# Side-chain changes in a minibinder against a Collimonas HpaD domain protein

The target is an HpaD domain protein from Collimonas.

Target sequence: MNKLSHSSSAGTSLDSSIKKQTVTEEQKNFLIQIAVLLGIPASRYTELIAPKAFSGPSGFDCRLHLLDAQCSVFPEVALPLSANELMGPEVGQLLEIQRKLLTEFGWYLGVSAEGLLQLSSIAWIDEVDEIVKTLDLMNAVGAMAVQQLLDSAKPNP

Starting binder sequence: MNEEFKKKIKEFKNESQKIFIKLTLFMYDEPNEKLKKELENVYADYLKLLAKIAKYEEGEDIDEEELEEKMEKLMKRLKKLFKKVEEAIS

Backbone model:
Amino acid sequence: MNKLSHSSSAGTSLDSSIKKQTVTEEQKNFLIQIAVLLGIPASRYTELIAPKAFSGPSGFDCRLHLLDAQCSVFPEVALPLSANELMGPEVGQLLEIQRKLLTEFGWYLGVSAEGLLQLSSIAWIDEVDEIVKTLDLMNAVGAMAVQQLLDSAKPNP
Amino acid sequence: MNEEFKKKIKEFKNESQKIFIKLTLFMYDEPNEKLKKELENVYADYLKLLAKIAKYEEGEDIDEEELEEKMEKLMKRLKKLFKKVEEAIS
């Protein structure tokens, strides 16, 4: 029931996850199922558990954050746009994009550990096929959002 | 890195995200241009602060007291804006 409150690029849950850093065998198998559908080679499965970023279909860095003690994840996709370089007109467009992301997909714009704008799911996803489809969709929608922001930054639109 | 300060960053990120999600949904369902402009200004400062926090977390020499002050000030701005939005709706 609390899935909506914890999907962010900040990535770190406010709950006391410090004491629950251990990934269960069921969670490992869950991530492996996702990795198989994503085409990630077996030599890299431990990176998913860490979690480390992996490249999505549009070339964007993706991450899957496990929910404690459950087979469910928050998917995240970093866009190649620095949050530090945003200008006033771009911020207005970003709020319009964030509204559409929230209402149409249940996603939020945040900032990755590398300082990039990042798509994050508000809700945890617990079905392997849906996670893969969500990452694919986040990559496609993210590419459209990047193009929209680049177009709006032009001096003579 | 100061573990107590890392917890303050974590709490800031969590609480600010919750407020921003609610504000984004409220403001586009209620077309109040003055409050929307306030949200845009706070959001710009928020994203810049998140980027600065990310640099700090990567090890850049950034003053922790300055970051903490910015986080506190931004949170106050967010809570004040949220209260204004709640009053406008009620």

Every structure and outcome here reflects how a predictive model sees the interface, and none comes from a laboratory measurement.

## Around target L95 and R99

Trial 1 makes the change M27->Y in the binder's first helix, and computed binding goes up. The methionine has no stable contact with the target, whereas the tyrosine rests against L95 on a target helix. An aromatic ring covering this exposed leucine is a plausible source of the gain, although the binder also shifts its position. This design becomes the reference, the best so far and the basis for further changes.

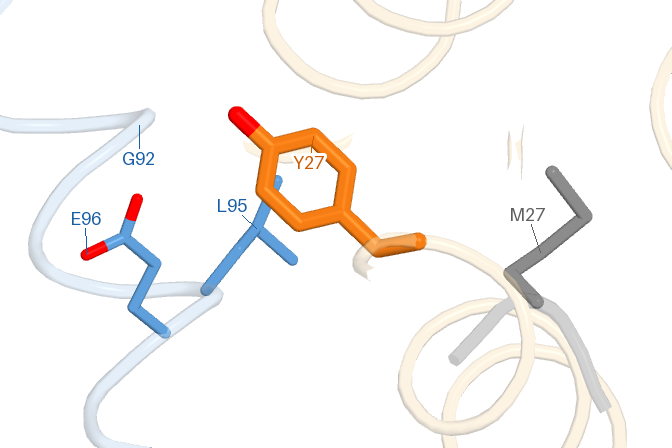
M27->Y beside target G92, L95 and E96, with the old side chain in gray, the new one in orange and target residues in blue. Here and below, any dashes link polar atoms that lie close in one sampled model; the text goes by what most predictions agree on, which may be fewer bonds.

Trial 2 introduces Y43->N in the binder's second helix. The modelled interface deteriorates sharply, and the change is dropped. In the reference, Y43 lies against target V91 and L95 and forms a hydrogen bond with target Q98. With asparagine, the binder can no longer be placed reliably. The short, polar side chain probably cannot cover the hydrophobic surface that the ring occupies.

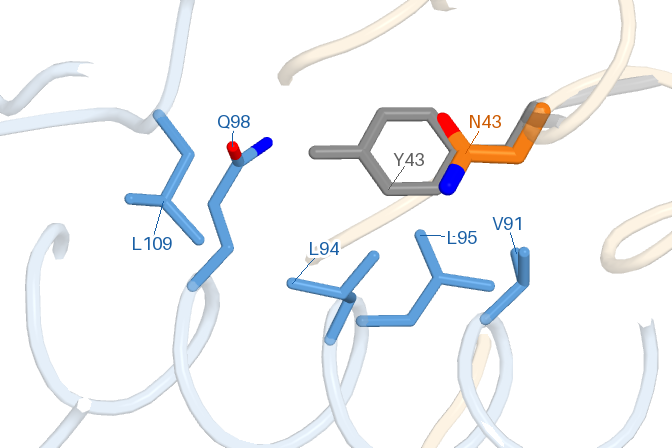
Y43->N with target V91, L94, L95, Q98 and L109.

The binder change in trial 3, Y27->L, is expected to hurt. Leucine fails to keep the tyrosine's contact with target L95, although binder Y43 now also touches target L94. In this design, a hydrophobic side chain with less reach seems an inadequate substitute for the ring. Y27 stays.

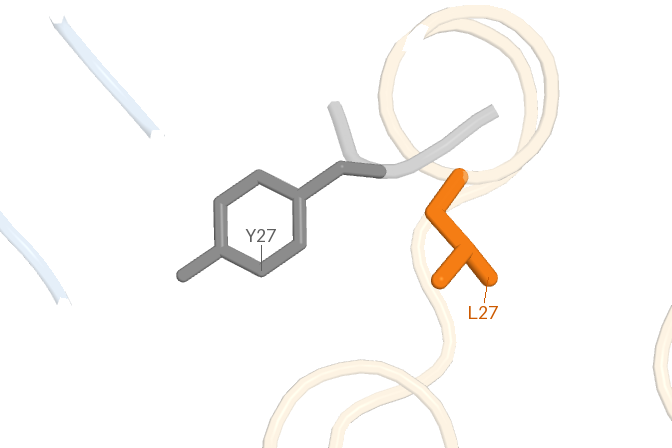
Y27->L, with the old binder superimposed on the new pose and no target residue near enough to draw.

Trial 4 combines E40->D and L47->N in the binder's second helix, and computed binding goes down steeply. Binder E40 originally lies along target G92 and L95, while L47 sits against target L86 and L117. The variant has no dependable binding arrangement. Aspartate shortens the reach at position 40, and asparagine puts an amide into a leucine-lined site. Either could be responsible, and neither is kept.

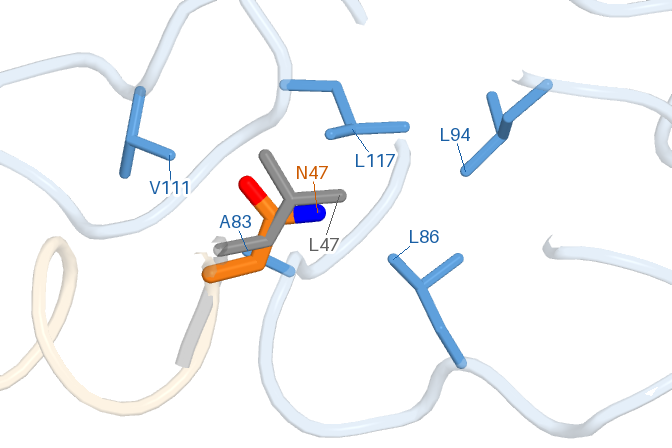
L47->N near target A83, L86, L94, V111 and L117, with the variant superimposed on the earlier design's pose.

With T24->I and Y28->K together in the binder's first helix, the modelled interface deteriorates in trial 5. Isoleucine keeps the threonine's contacts with target Q98, R99 and L102, but has no hydroxyl for the hydrogen bond to Q98. Lysine gives up the tyrosine's contact with target E96 and remains beside R99, another positive side chain. Binder Y43 also exchanges target V91 for L94. The missing hydrogen bond and the like charges are both possible causes, which this pairing cannot separate. Both changes are discarded.

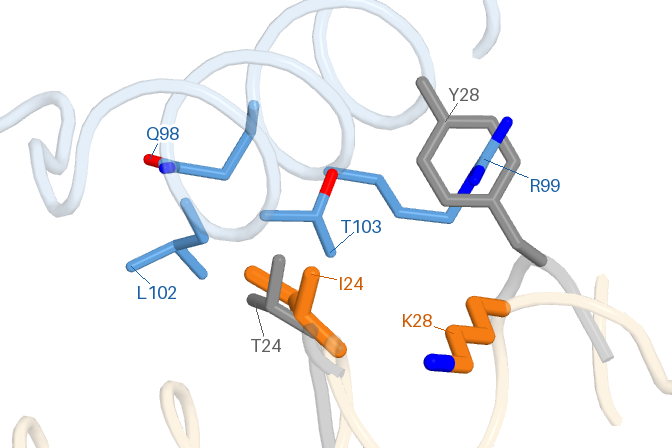
T24->I and Y28->K with target Q98, R99, L102 and T103, the old binder superimposed on the new pose.

## Target Y108 and the surface around Q98

In trial 6, Q17->Y in the binder's first helix makes computed binding go down. The glutamine touches Y108 on a target strand, and the tyrosine touches both Y108 and I122. However, binder I21 loses its own contact with target I122, and binder T24 loses its hydrogen bond to target Q98, while binder Y43 picks up target L94. The rigid ring may gain its place by disturbing its neighbors along the helix. The reference keeps Q17.

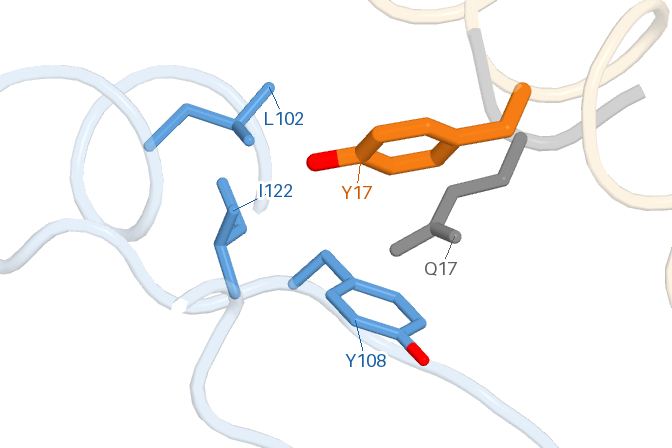
Q17->Y with target L102, Y108 and I122.

Trial 7 places Y43->R in the binder's second helix, a change expected to hurt severely. The tyrosine's contacts with target V91, L95 and Q98 give way to a complex with no trustworthy arrangement. Arginine is long and can donate hydrogen bonds, but its charge is probably a poor match for valine and leucine. Together with the asparagine result, this suggests that the site favors a large, mostly nonpolar side chain. Y43 is retained.

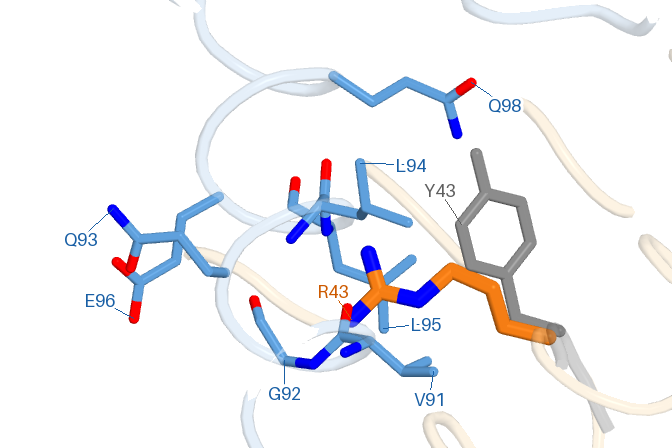
Y43->R beside the target helix, including V91, L94, L95 and Q98, with the variant superimposed on the earlier design's pose.

The modelled interface deteriorates with the binder change Q17->F in trial 8, so it is not adopted. Phenylalanine touches target Y108 just as glutamine does, but binder I21 again separates from target I122, and binder E40 leaves target L95. Because both aromatic replacements cost I21 the same contact, the ring itself is a likelier difficulty than the tyrosine hydroxyl.

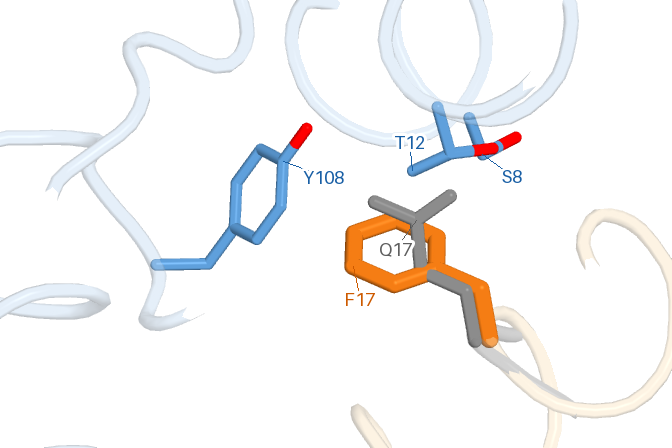
Q17->F with target S8, T12 and Y108, the old binder superimposed on the new pose.

## The flanks near target A113, I122 and N84

Trial 9 makes the change K18->A in the binder's first helix, and computed binding is essentially unchanged. Neither side chain has a lasting contact with the target, which probably explains why removing both length and charge matters so little. The reference retains K18.

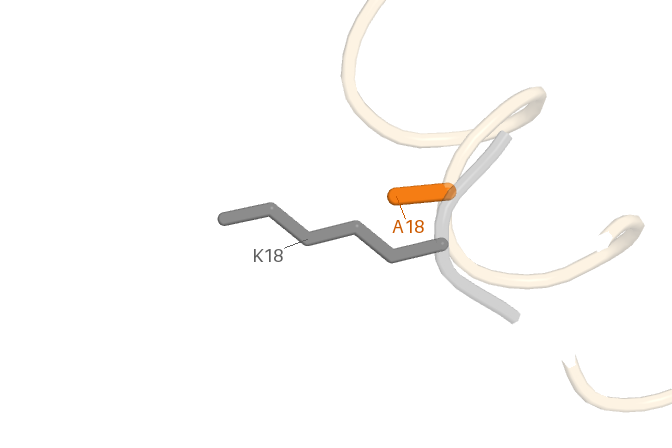
K18->A, with no target residue close enough to be shown.

A54->K, in the binder's second helix, is expected to hurt in trial 10. The alanine sits against A113 in a target loop, and lysine touches both A113 and S112. The binder shifts, however, and its L47 comes away from target L117. The longer side chain may be hard to accommodate at such a close approach, so that an added peripheral contact costs a hydrophobic one. Alanine stays.

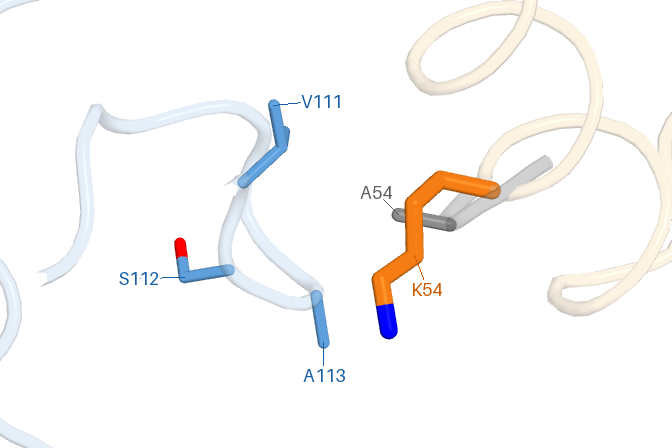
A54->K with target V111, S112 and A113.

In trial 11, the modelled interface holds about steady with I21->M in the binder's first helix. Isoleucine spans target L102 and I122, while methionine touches only L102. Binder T24 also loses its contact with target L102 and its hydrogen bond to Q98, and binder E40 loses target L95. These losses do not explain the level outcome, and they caution against treating each contact as essential. I21 remains in the reference.

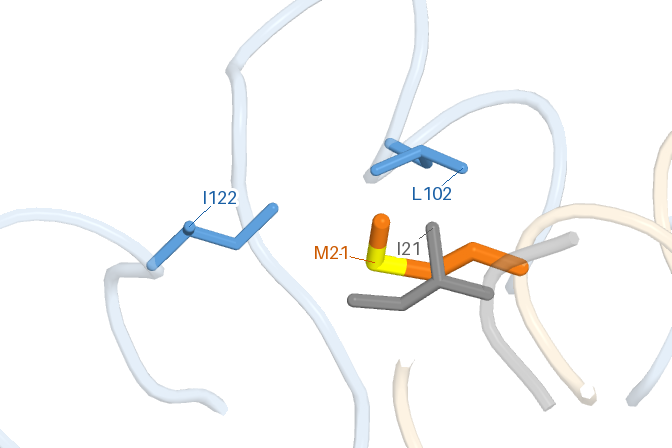
I21->M with target L102 and I122.

Trial 12 pairs Q17->R in the binder's first helix with A51->V in its second, and computed binding goes up. Arginine maintains the glutamine's contact with target Y108. Alanine only grazes target A83, N84, V111 and G115, whereas valine settles against the loop residues A83 and N84. Binder Y43 gains target L94 but loses its hydrogen bond to Q98, and binder L47 loses target L117.

Valine may fill a shallow gap, and a flexible, positive arginine may suit the face of the Y108 ring. Neither change is tested alone, so the gain belongs to the pair. Both enter the reference.

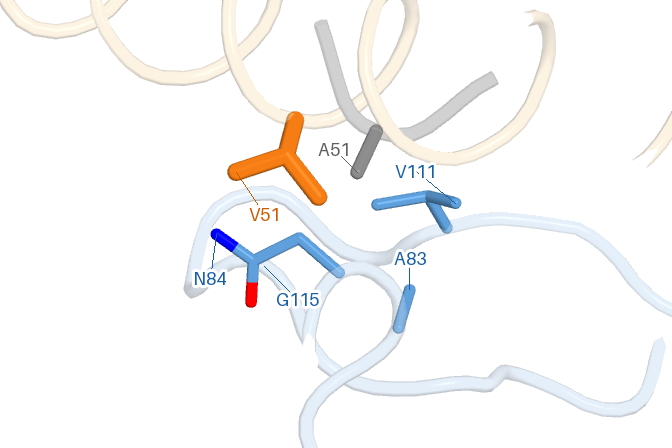
A51->V with target A83, N84, V111 and G115.

## Along the binder's first helix

Trial 13 combines the binder changes N14->M and Y27->I, with little effect on computed binding. Position 14 has no persistent target contact with either residue. Isoleucine loses the tyrosine's contacts with target G92 and L95, while binder R17 gains a hydrogen bond to target Y108 and binder E40 reaches target V91. These gains may offset the loss, or the ring may matter less in this reference than it did in trial 3. Neither change is carried forward.

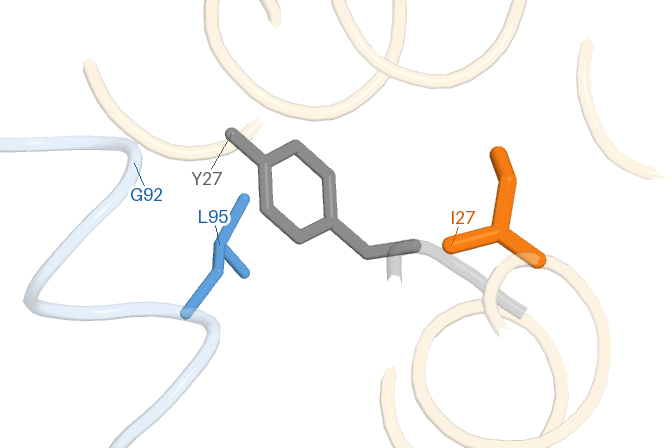
Y27->I with target G92 and L95.

The binder change K10->R in trial 14 is expected neither to help nor to hurt. It preserves the positive charge at a position where neither residue engages the target consistently, so there is presumably little for the swap to alter. K10 is kept.

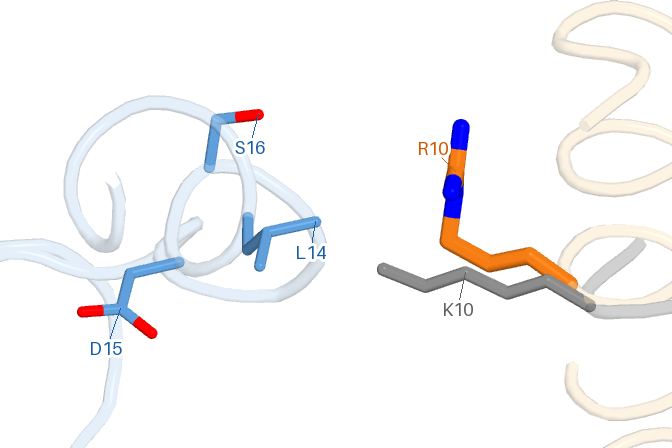
K10->R with target L14, D15 and S16.

For N14->G in the binder, trial 15, the modelled interface is about as good as before. Glycine, like asparagine, makes no regular contact with the target. The hydrogen bond from binder R17 to target Y108 and the contact of binder E40 with target V91 appear here too, without a clear benefit. Glycine generally destabilizes helices, but no such cost is evident in this outcome. The reference keeps N14.

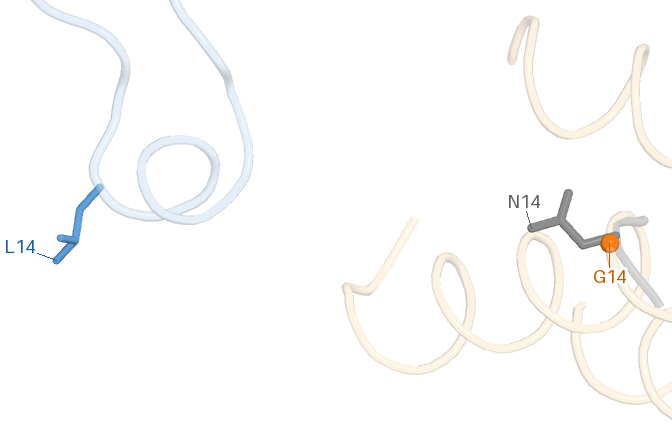
N14->G with target L14.

Trial 16 introduces L25->F in the binder, and the modelled interface improves. Leucine touches only target L102, while phenylalanine keeps that contact and extends to target R99. The broader ring probably benefits from covering both the leucine and the long side chain of the arginine, whose positive charge can also interact favorably with an aromatic face. F25 joins the reference.

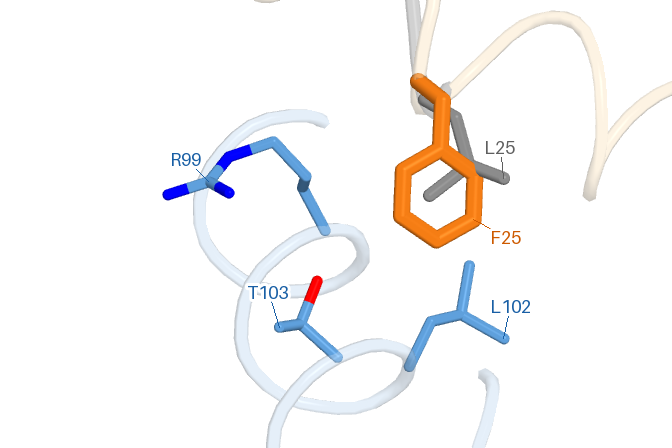
L25->F with target R99, L102 and T103.

In trial 17, the binder change Y28->A is expected to help. Tyrosine and alanine both touch target R99, so the contacts alone do not explain the gain. With F25 now against the same arginine, a small neighbor may relieve crowding, although alanine is not tested without F25. Its strong preference for helices could also contribute. A28 is carried forward.

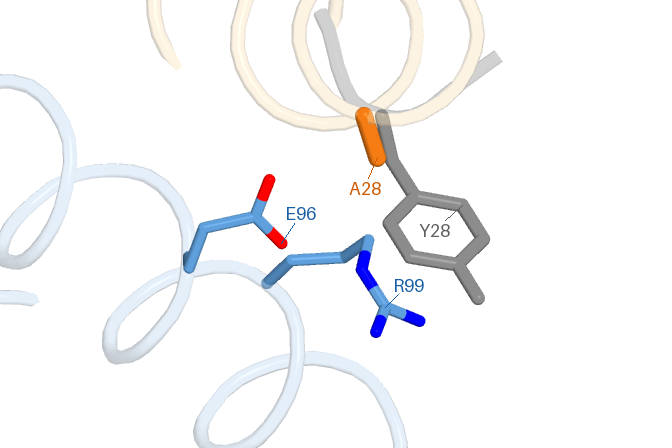
Y28->A with target E96 and R99.

## The interface as a whole

The design from trial 17 is the best overall, carrying Q17->R, L25->F, M27->Y, Y28->A and A51->V. Its computed binding is far above that of the starting binder, and its interface is predicted with confidence.

Final binder sequence: MNEEFKKKIKEFKNESRKIFIKLTFFYADEPNEKLKKELENVYADYLKLLVKIAKYEEGEDIDEEELEEKMEKLMKRLKKLFKKVEEAIS

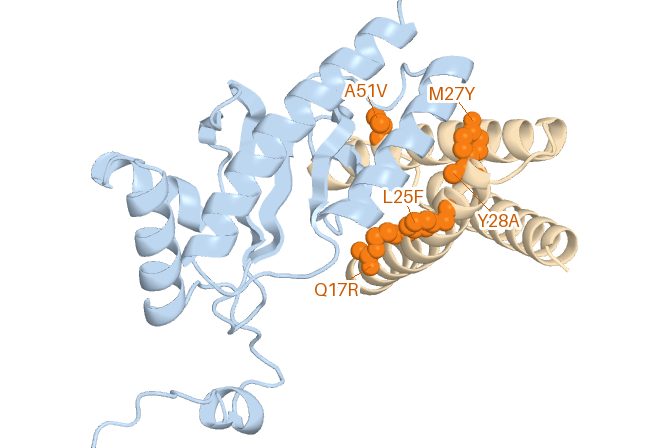
The final complex, with the target in pale blue, the binder in pale orange and side chains that differ from the start as orange spheres.

The predictions favor a binder that covers the target helix from V91 to L102 with mostly nonpolar side chains. The clearest preference is at binder position 43, where tyrosine lies against target V91, L94 and L95, and both asparagine and arginine are strongly disfavored. Its ring seems more important than its hydrogen bond. Binder L39, E40 and Y27 surround the same patch. Tyrosine is favored over methionine and leucine at 27, although isoleucine is tolerated in a later pairing. E40 and L47 are best preserved, since replacing them together with aspartate and asparagine is very costly in the model.

Farther along the target helix, the predictions favor an aromatic ring at binder position 25 against R99 and L102, with a small alanine beside it at 28. Binder T24 offers a hydroxyl to target Q98, and the combination of isoleucine at 24 with lysine at 28 is disfavored. Binder position 21 covers target L102 with either isoleucine or methionine.

At the flanks, the predictions favor arginine at binder position 17 against target Y108 together with valine at 51 against target A83 and N84. Binder L50 covers target V111, and position 54 appears to need a small residue facing target A113. Aromatic rings at 17 and lysine at 54 are best avoided, as they appear to disturb neighboring contacts. Binder positions 10, 14 and 18 make no stable target contact and offer no computed gain with the residues tried.